The target is a KTSC domain-containing protein from Gracilibacillus, possibly a single domain of it. The binder is an antibody Fv.

Target sequence: MMKTTTFNRQLWELNSFDSISYDKEKKLLCIYFFNGITLEFHSISEEIIFQFILETNKEGFIEERLKTTFPFHEVTCPSSVHLNM

Starting binder: VH: DVQLQESGPSLVKPSQTLSLTCSVTGDSVTKGVWSWIRKFPGNRLEYMGFVGYRGRTHYNPSLKSRISITRDTSKNQYYLDLNSVTTEDTATYYCANDTTGYWGQGTLVTVSA VL: DIVLTQSPATLSVTPGNSVSLSCRASQSAEEFVHWYQQKSHESPRLLIKYADTLESGIPSRFSGSGSGTDFTLSINSVETEDFGMYFCQQLFDPHHTFGGGTKLEIK

This is the structural model for those sequences.
């Protein structure tokens, strides 16, 4: 039920991410940053997703609206399990 | 209760600039996505563009050379300027909020000599 | 641009019967399609948002479904006040294109 959306970076003028995943039943939003960090936001309604889709400053929306209003966790990539694979 | 109201001339001569105002009450033009849409004879809707957060705009590519959408936050208004009009620009013009789905009443603009 | 194609162009129906209106997108609009009704000499009225969510104040005989490229507006037991134009709009890309409309008229 997790659905991934990738935005056109140039069209949306994005510098730090271009893809998200959303599960409407779990109300879980994941944002995949280029630096390898993933933010997992909880309690995200479809209305909030729609506001995010329309938002012209998506990076500002993340910082000013999502991080300030909804619970979230930071996830980092684990170290490589096997070298030369 | 949010209301949008278009105002401006109903008749414009070819080659002139069509200028319309959308007056907004009950909501702030500083928030959300505020658009202009027109309806041609024959019931075809054309999205013209919007002004959004911090005054950022996006325009219909077919109109990009002729269109400007601006706002005045102190008056809670936003505007359409369409340059170099022809009779093919004759339409009913609407302002709308794309976030809420609320539209103004529309204003018919006729372009003729 | 995401092009929306609505079909049929005209739909004739006897009141009390049910209808479905189609909107096809040239590329995925995900769930970000709205449905509007526009009666003669009126402004469009939002019926359905995000493909399937009924707008507050809209009768429950209206419903929406679909995602991606195929979207449907359904009207169960059409009433005389339902005749008019119906438009879909995609709001996934910033150029929020409309479909060509379906005219719902009395048979």
């Amino acid at each position: 039920m997790m659905k991934t959306t990738t935005f056109n970076r140039q069209l949306w003028e994005l510098n730090s991410f271009d893809s998200i995943s959303y599960d409407k039943e779990k109300k879980l939003l994941c944002i995949y940053f280029f630096n390898g960090i993933t933010l997992e936001f909880h309690s995200i309604s479809e209305e909030i997703i729609f506001q995010f889709i329309l938002e012209t400053n998506k990076e500002g929306f993340i910082e000013e609206r999502l991080k300030t209003t909804f619970p979230f966790h930071e996830v980092t990539c684990p170290s490589s399990v096997h070298l030369n694979m | 209760d949010v209301q949008l109201q278009e105002s401006g001339p109903s008749l414009v001569k070819p080659s002139q600039t069509l200028s319309l105002t959308c007056s907004v009450t009950g909501d702030s033009v500083t928030k959300g996505v505020w658009s202009w849409i027109r309806k041609f004879p024959g019931n075809r809707l054309e999205y013209m563009g919007f002004v959004g957060y911090r005054g950022r705009t996006h325009y219909n590519p077919s109109l990009k050379s002729r269109i400007s959408i601006t706002r005045d936050t102190s008056k809670n208004q936003y505007y359409l300027d369409l340059n170099s009009v022809t009779t093919e620009d004759t339409a009913t013009y609407y302002c709308a909020n794309d976030t809420t789905g609320y539209w103004g009443q529309g204003t018919l603009v006729t372009v003729s000599a | 641009d995401i092009v929306l194609t609505q079909s049929p162009a005209t739909l004739s129906v006897t009141p009390g019967n049910s209808v479905s209106l189609s909107c096809r997108a040239s590329q995925s609009a995900e769930e970000f399609v709205h449905w509007y009704q526009q009666k003669s000499h009126e402004s469009p009225r939002l019926l359905i948002k995000y493909a399937d969510t009924l707008e507050s104040g809209i009768p429950s005989r209206f419903s929406g479904s679909g995602s991606g490229t195929d979207f449907t507006l359904s009207i169960n037991s059409v009433e005389t006040e339902d005749f008019g134009m119906y438009f879909c709009q995609q709001l996934f890309d910033p150029h929020h294109t409309f479909g060509g409309g379906t005219k719902l008229e009395i048979k």

The site centers on a helix bearing the hydrophobic residues I49, F50, I53 and L54. Around them lie L11 and W12, a strand with K3 and T5, and a loop with E55 and T56. Target residues have no prefix, while H: and L: mark the binder's heavy and light chains, each numbered sequentially rather than by an antibody scheme. Every structure and binding outcome here is computed, and none is measured.

Round 1 makes two replacements in CDR-L3, L:F92N and L:D93W. The phenylalanine rests against T5 and I53, while the aspartate only grazes L11. The predicted effect on target engagement is a large reduction relative to the starting design, and no reliable pose emerges. Losing the ring may uncover a hydrophobic patch, or the tryptophan may crowd the loop.

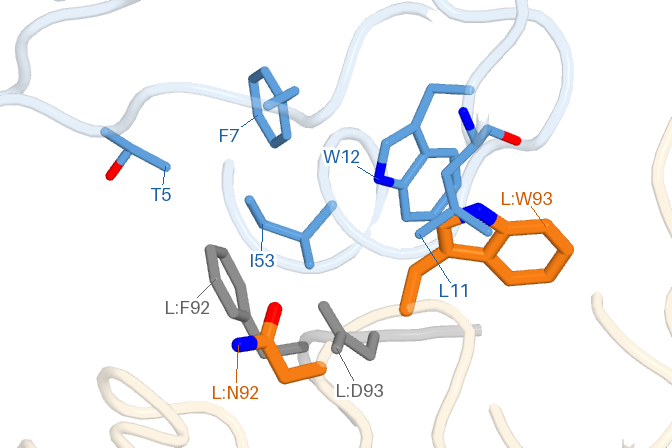
L:F92N and L:D93W near T5, L11, W12 and I53, with old side chains gray, new ones orange and target residues blue. These views use one predicted model apiece and draw its polar contacts as dashes; the description keeps to bonds found in a majority of the models.

Round 2 tries H:D98M in CDR-H3, where the aspartate sits at the fringe of F50 and L54. This form of the binder is predicted to grip more tightly and becomes the running best. Methionine makes equally little contact, though L:Y50 now leans on E46. The likely benefit is removing a charge, which prefers water, from beside a hydrophobic surface.

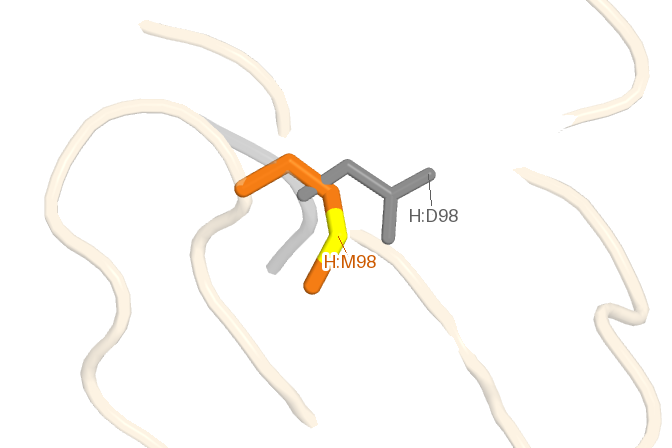
H:D98M, with no target residue near enough to be drawn.

Round 3 pairs H:T99I with L:Y50I. The CDR-H3 threonine touches Q51, and the CDR-L2 tyrosine covers E46 and F50. Carrying both, the binder is expected to bind like the running best, which stays. H:I99 adds L54 and H:Y53 settles against E64, but L:I50 loses E46. Gains and losses may cancel, or each may matter little.

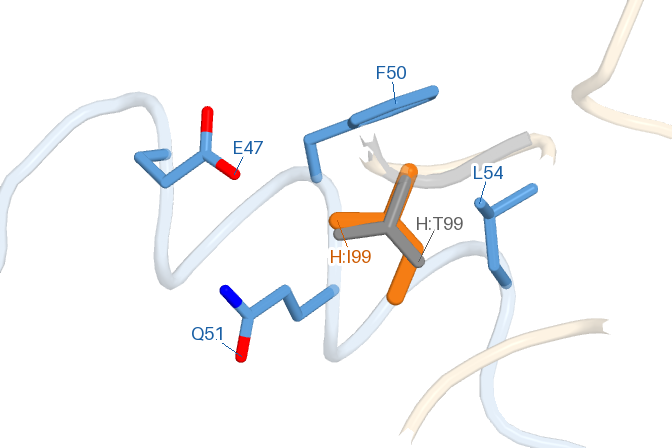
H:T99I with E47, F50, Q51 and L54.

Round 4 combines H:R56V and L:L91Q. The CDR-H2 arginine forms a salt bridge with E13, hydrogen-bonds to the T56 backbone and touches N57. The CDR-L3 leucine lies against F50 and L54. Predicted engagement falls sharply, and the binder has no dependable placement. Valine cannot make the arginine's polar bonds, and glutamine brings an amide to a greasy surface, so either could be responsible.

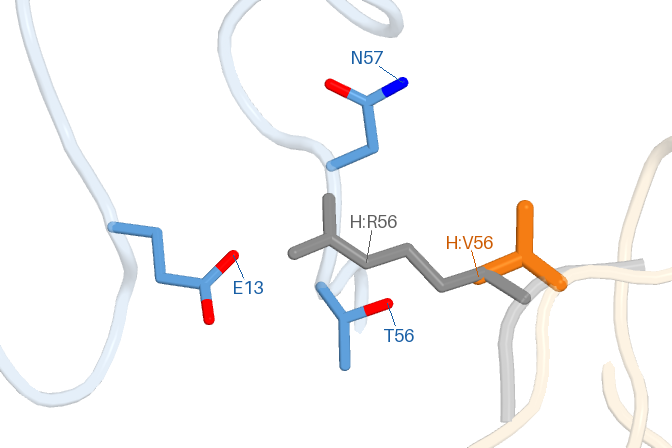
H:R56V with E13, T56 and N57.

Round 5 changes CDR-H2 with H:Y53L and H:R56Y. The original tyrosine touches E55 and hydrogen-bonds to E64, and the arginine reaches E13, T56 and N57. This form is predicted to grip less tightly and is set aside. H:L53 meets E55 and F61, while H:Y56 lies along T56 and hydrogen-bonds to N57. These contacts perhaps fail to repay the lost bonds to two glutamates.

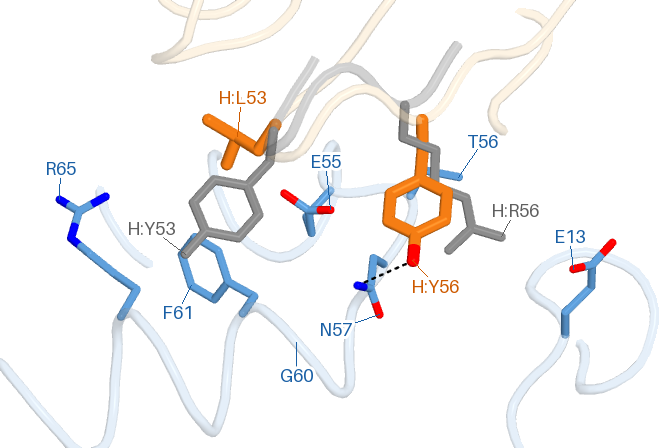
H:Y53L and H:R56Y near E13, E55, T56, N57 and F61.

Round 6 tries H:Y53N with L:P94I. The tyrosine contacts E55 and E64, and the CDR-L3 proline rests on L11 and W12. With these replacements, the binder is expected to bind better, and both enter the running best. H:N53 hydrogen-bonds to E55, and L:I94 keeps the proline's partners. An amide suits an acidic neighbor and isoleucine offers more hydrocarbon than proline, but neither can be credited alone.

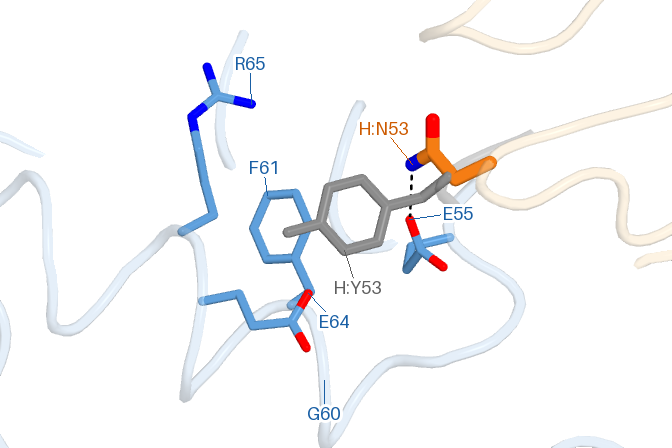
H:Y53N near E55, F61 and E64.

Round 7 introduces L:Y50M and L:D93F. The tyrosine covers E46 and F50, while the aspartate just brushes L11 and W12. Modelled engagement is greatly reduced relative to the running best. Both new residues keep the old partners, yet L:F32 loses F50 and L:F92 loses I53. One or both replacements seem to disturb neighboring packing, and the added ring gains no firm contact in return.

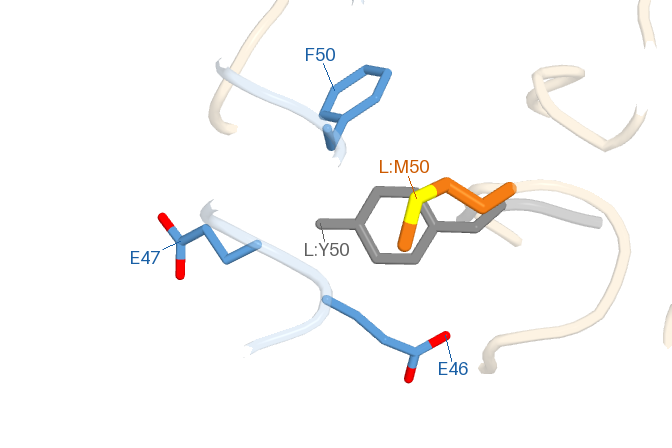
L:Y50M with E46, E47 and F50.

Round 8 tests H:T99L alone, replacing the threonine that touches Q51. The leucine form is predicted to grip about as tightly, so threonine stays. Leucine reaches F50 and L54 as well as Q51. Extra contact does not guarantee a gain, and this position appears tolerant.

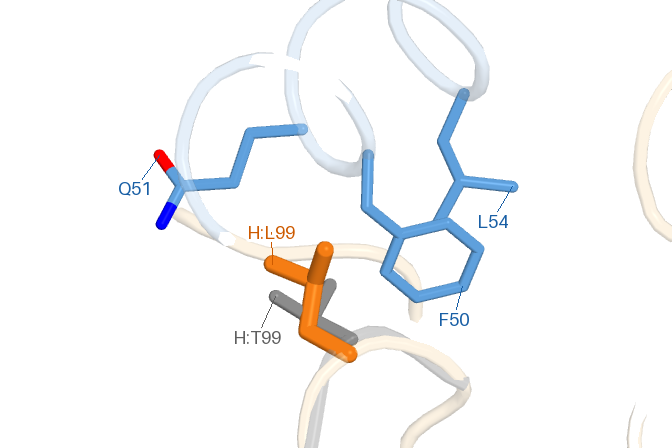
H:T99L with F50, Q51 and L54.

Round 9 combines L:F32I and L:L91P. The CDR-L1 phenylalanine spans I49, F50 and I53, and the leucine covers F50 and L54. Carrying the pair, the binder is expected to bind far worse, with no trustworthy pose. Both replacements shrink the surface offered to the helix, and proline may also distort CDR-L3.

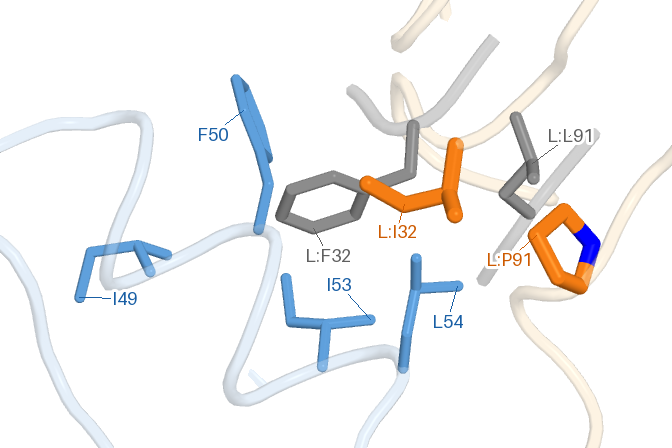
L:F32I and L:L91P with I49, F50, I53 and L54.

Round 10 makes H:R54G and H:R56S in CDR-H2, where the arginines form salt bridges with E64 and E13, respectively. Predicted engagement improves, and this becomes the running best. H:G54 makes no lasting contact, while H:S56 hydrogen-bonds to T56. Salt bridges at the edge of an interface can be worth little, because water competes for the charges and long side chains must be held still. That may apply here, or glycine may relax the loop.

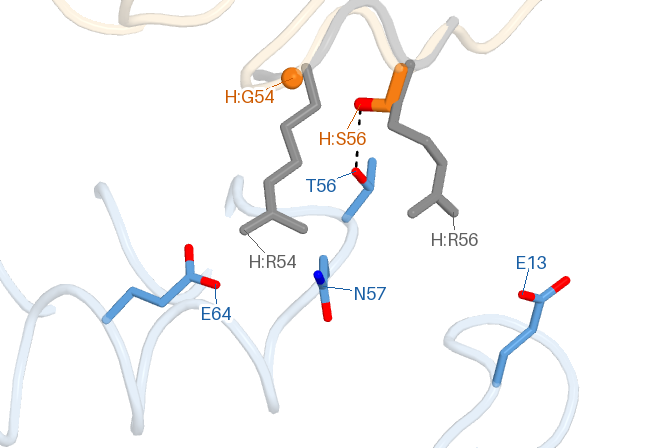
H:R54G and H:R56S with E13, T56, N57 and E64.

Round 11 tries L:I94F, replacing the isoleucine against L11 and W12. This form is predicted to grip less tightly than the running best. The ring retains both partners, but L:F32 loses F50, suggesting that the added bulk shifts the light chain's seating on the helix.

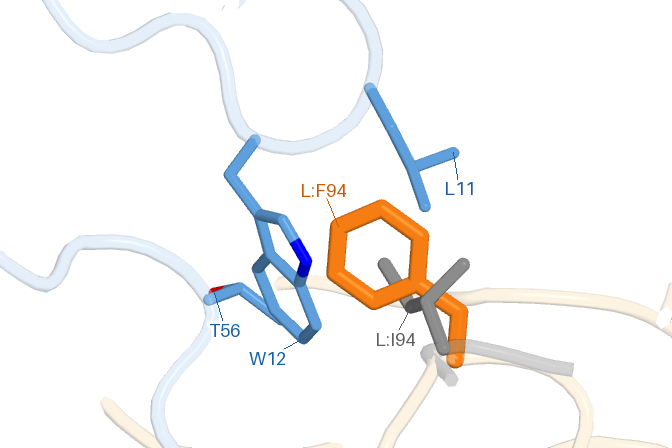
L:I94F with L11, W12 and T56.

Round 12 pairs H:S56G with L:F92Y. The serine hydrogen-bonds to T56, and the phenylalanine nestles among T5, F7 and I53. With both replacements, the binder is expected to bind much worse, and its position becomes uncertain. One hydroxyl is removed from a bond and another is added to a largely hydrophobic spot. Either could be costly.

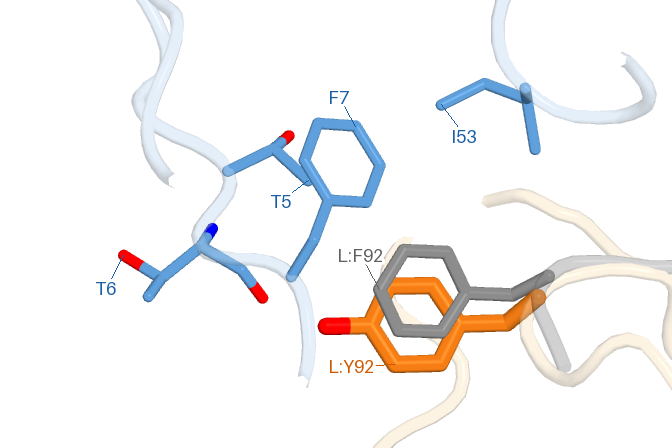
L:F92Y with T5, T6, F7 and I53.

Round 13 tests L:I94V, trimming one carbon from the isoleucine that meets L11 and W12. The predicted effect on engagement is a large drop. Valine still touches both, while the salt bridge from L:D52 to K24 disappears. A looser fit is plausible, but the contacts do not explain so large a loss.

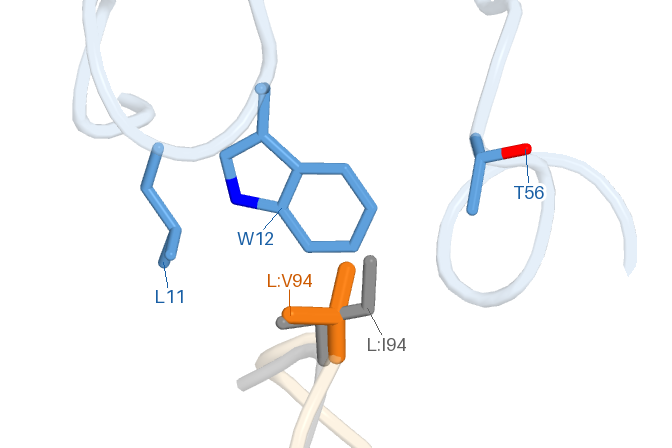
L:I94V with L11, W12 and T56.

Round 14 combines H:F50H and L:F32S. The CDR-H2 ring lies on T56, and the CDR-L1 ring spans I49, F50 and I53. This form is predicted to grip far less tightly. H:H50 hydrogen-bonds to T56 and L:H96 gains L54, but L:S32 merely skims I53. The links from H:S56 to T56, L:Y50 to E46 and L:D52 to K24 also go. Uncovering the helix is a likely cost, though the histidine may contribute.

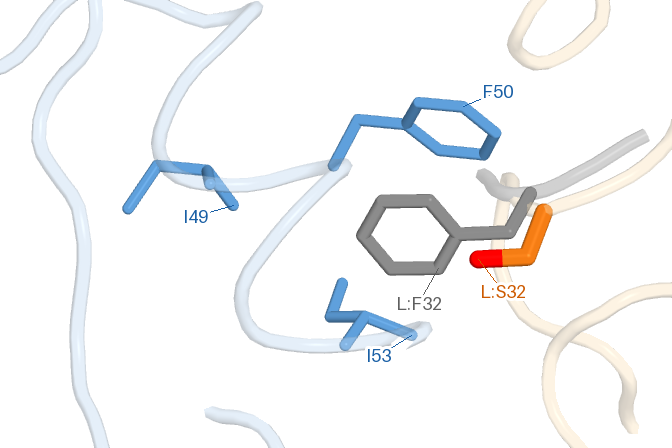
L:F32S with I49, F50 and I53.

Round 15 makes H:F50I alone, replacing the ring on T56. Carrying it, the binder is expected to bind far worse than the running best. Isoleucine still touches T56 and H:M98 gains L54, but L:D52 loses its bridge to K24 and leaves the like-charged E46. These remote changes suggest that the flat ring helps set the angle at which the antibody sits.

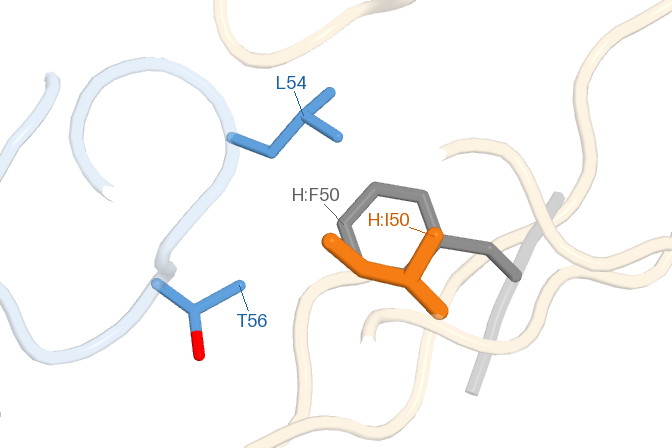
H:F50I with L54 and T56.

Round 16 tries L:I94W, again at the isoleucine facing L11 and W12. Modelled engagement is sharply reduced. Tryptophan keeps both partners, but L:F92 loses F7. As with phenylalanine here, a large ring seems to compromise packing elsewhere.

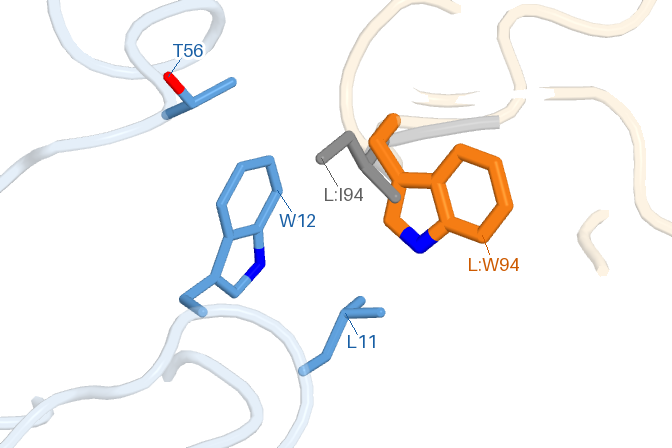
L:I94W with L11, W12 and T56.

Round 17 pairs L:L91A with L:I94P. The leucine covers F50 and L54, and the isoleucine meets L11 and W12. This form is predicted to grip much less tightly and finds no convincing pose. Earlier designs dock with proline at L:94, so suspicion falls on alanine leaving a gap over the helix, although it is not tested alone.

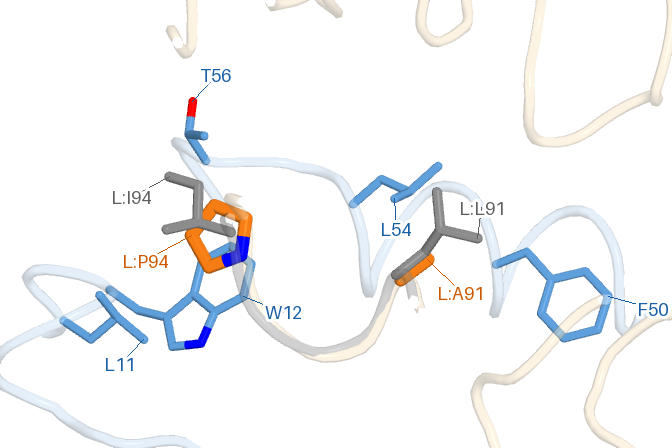
L:L91A and L:I94P with L11, W12, F50, L54 and T56.

The best design overall comes from round 10 and carries H:Y53N, H:R54G, H:R56S, H:D98M and L:P94I. It is predicted to bind far better than the start, with a confidently modelled interface.

Final binder: VH: DVQLQESGPSLVKPSQTLSLTCSVTGDSVTKGVWSWIRKFPGNRLEYMGFVGNGGSTHYNPSLKSRISITRDTSKNQYYLDLNSVTTEDTATYYCANMTTGYWGQGTLVTVSA VL: DIVLTQSPATLSVTPGNSVSLSCRASQSAEEFVHWYQQKSHESPRLLIKYADTLESGIPSRFSGSGSGTDFTLSINSVETEDFGMYFCQQLFDIHHTFGGGTKLEIK

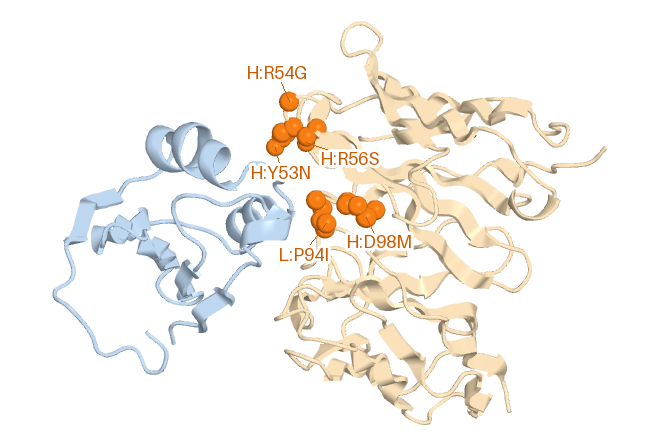
The final complex, with the target pale blue, the binder pale orange and side chains that differ from the start as orange spheres.

The predictions favor a close-fitting hydrophobic cover for I49, F50, I53 and L54, supplied mainly by L:F32, L:L91 and L:F92, with help from L:H34, L:Y50 and H:V33. Every variant altering one of those first three fares far worse, though each also carries a second replacement. Single replacements give firmer evidence elsewhere. Against L11 and W12, isoleucine at L:94 is preferred to both smaller valine and larger aromatics. Against T56, phenylalanine at H:50 is preferred to isoleucine. At H:98 methionine is favored over aspartate, while H:99 accepts threonine or leucine.

At the rim, the favored design places short polar side chains, H:N53 and H:S56, against E55 and T56, with glycine at H:54 and neither of the original arginines in that loop. It also has salt bridges from L:E31 to K3 and from L:D52 to K24, whose value is not tested directly. The predictions argue against shrinking the residues over the helix or making them polar, placing an acidic residue beside that patch, and adding large rings at L:94 or, less certainly, L:93.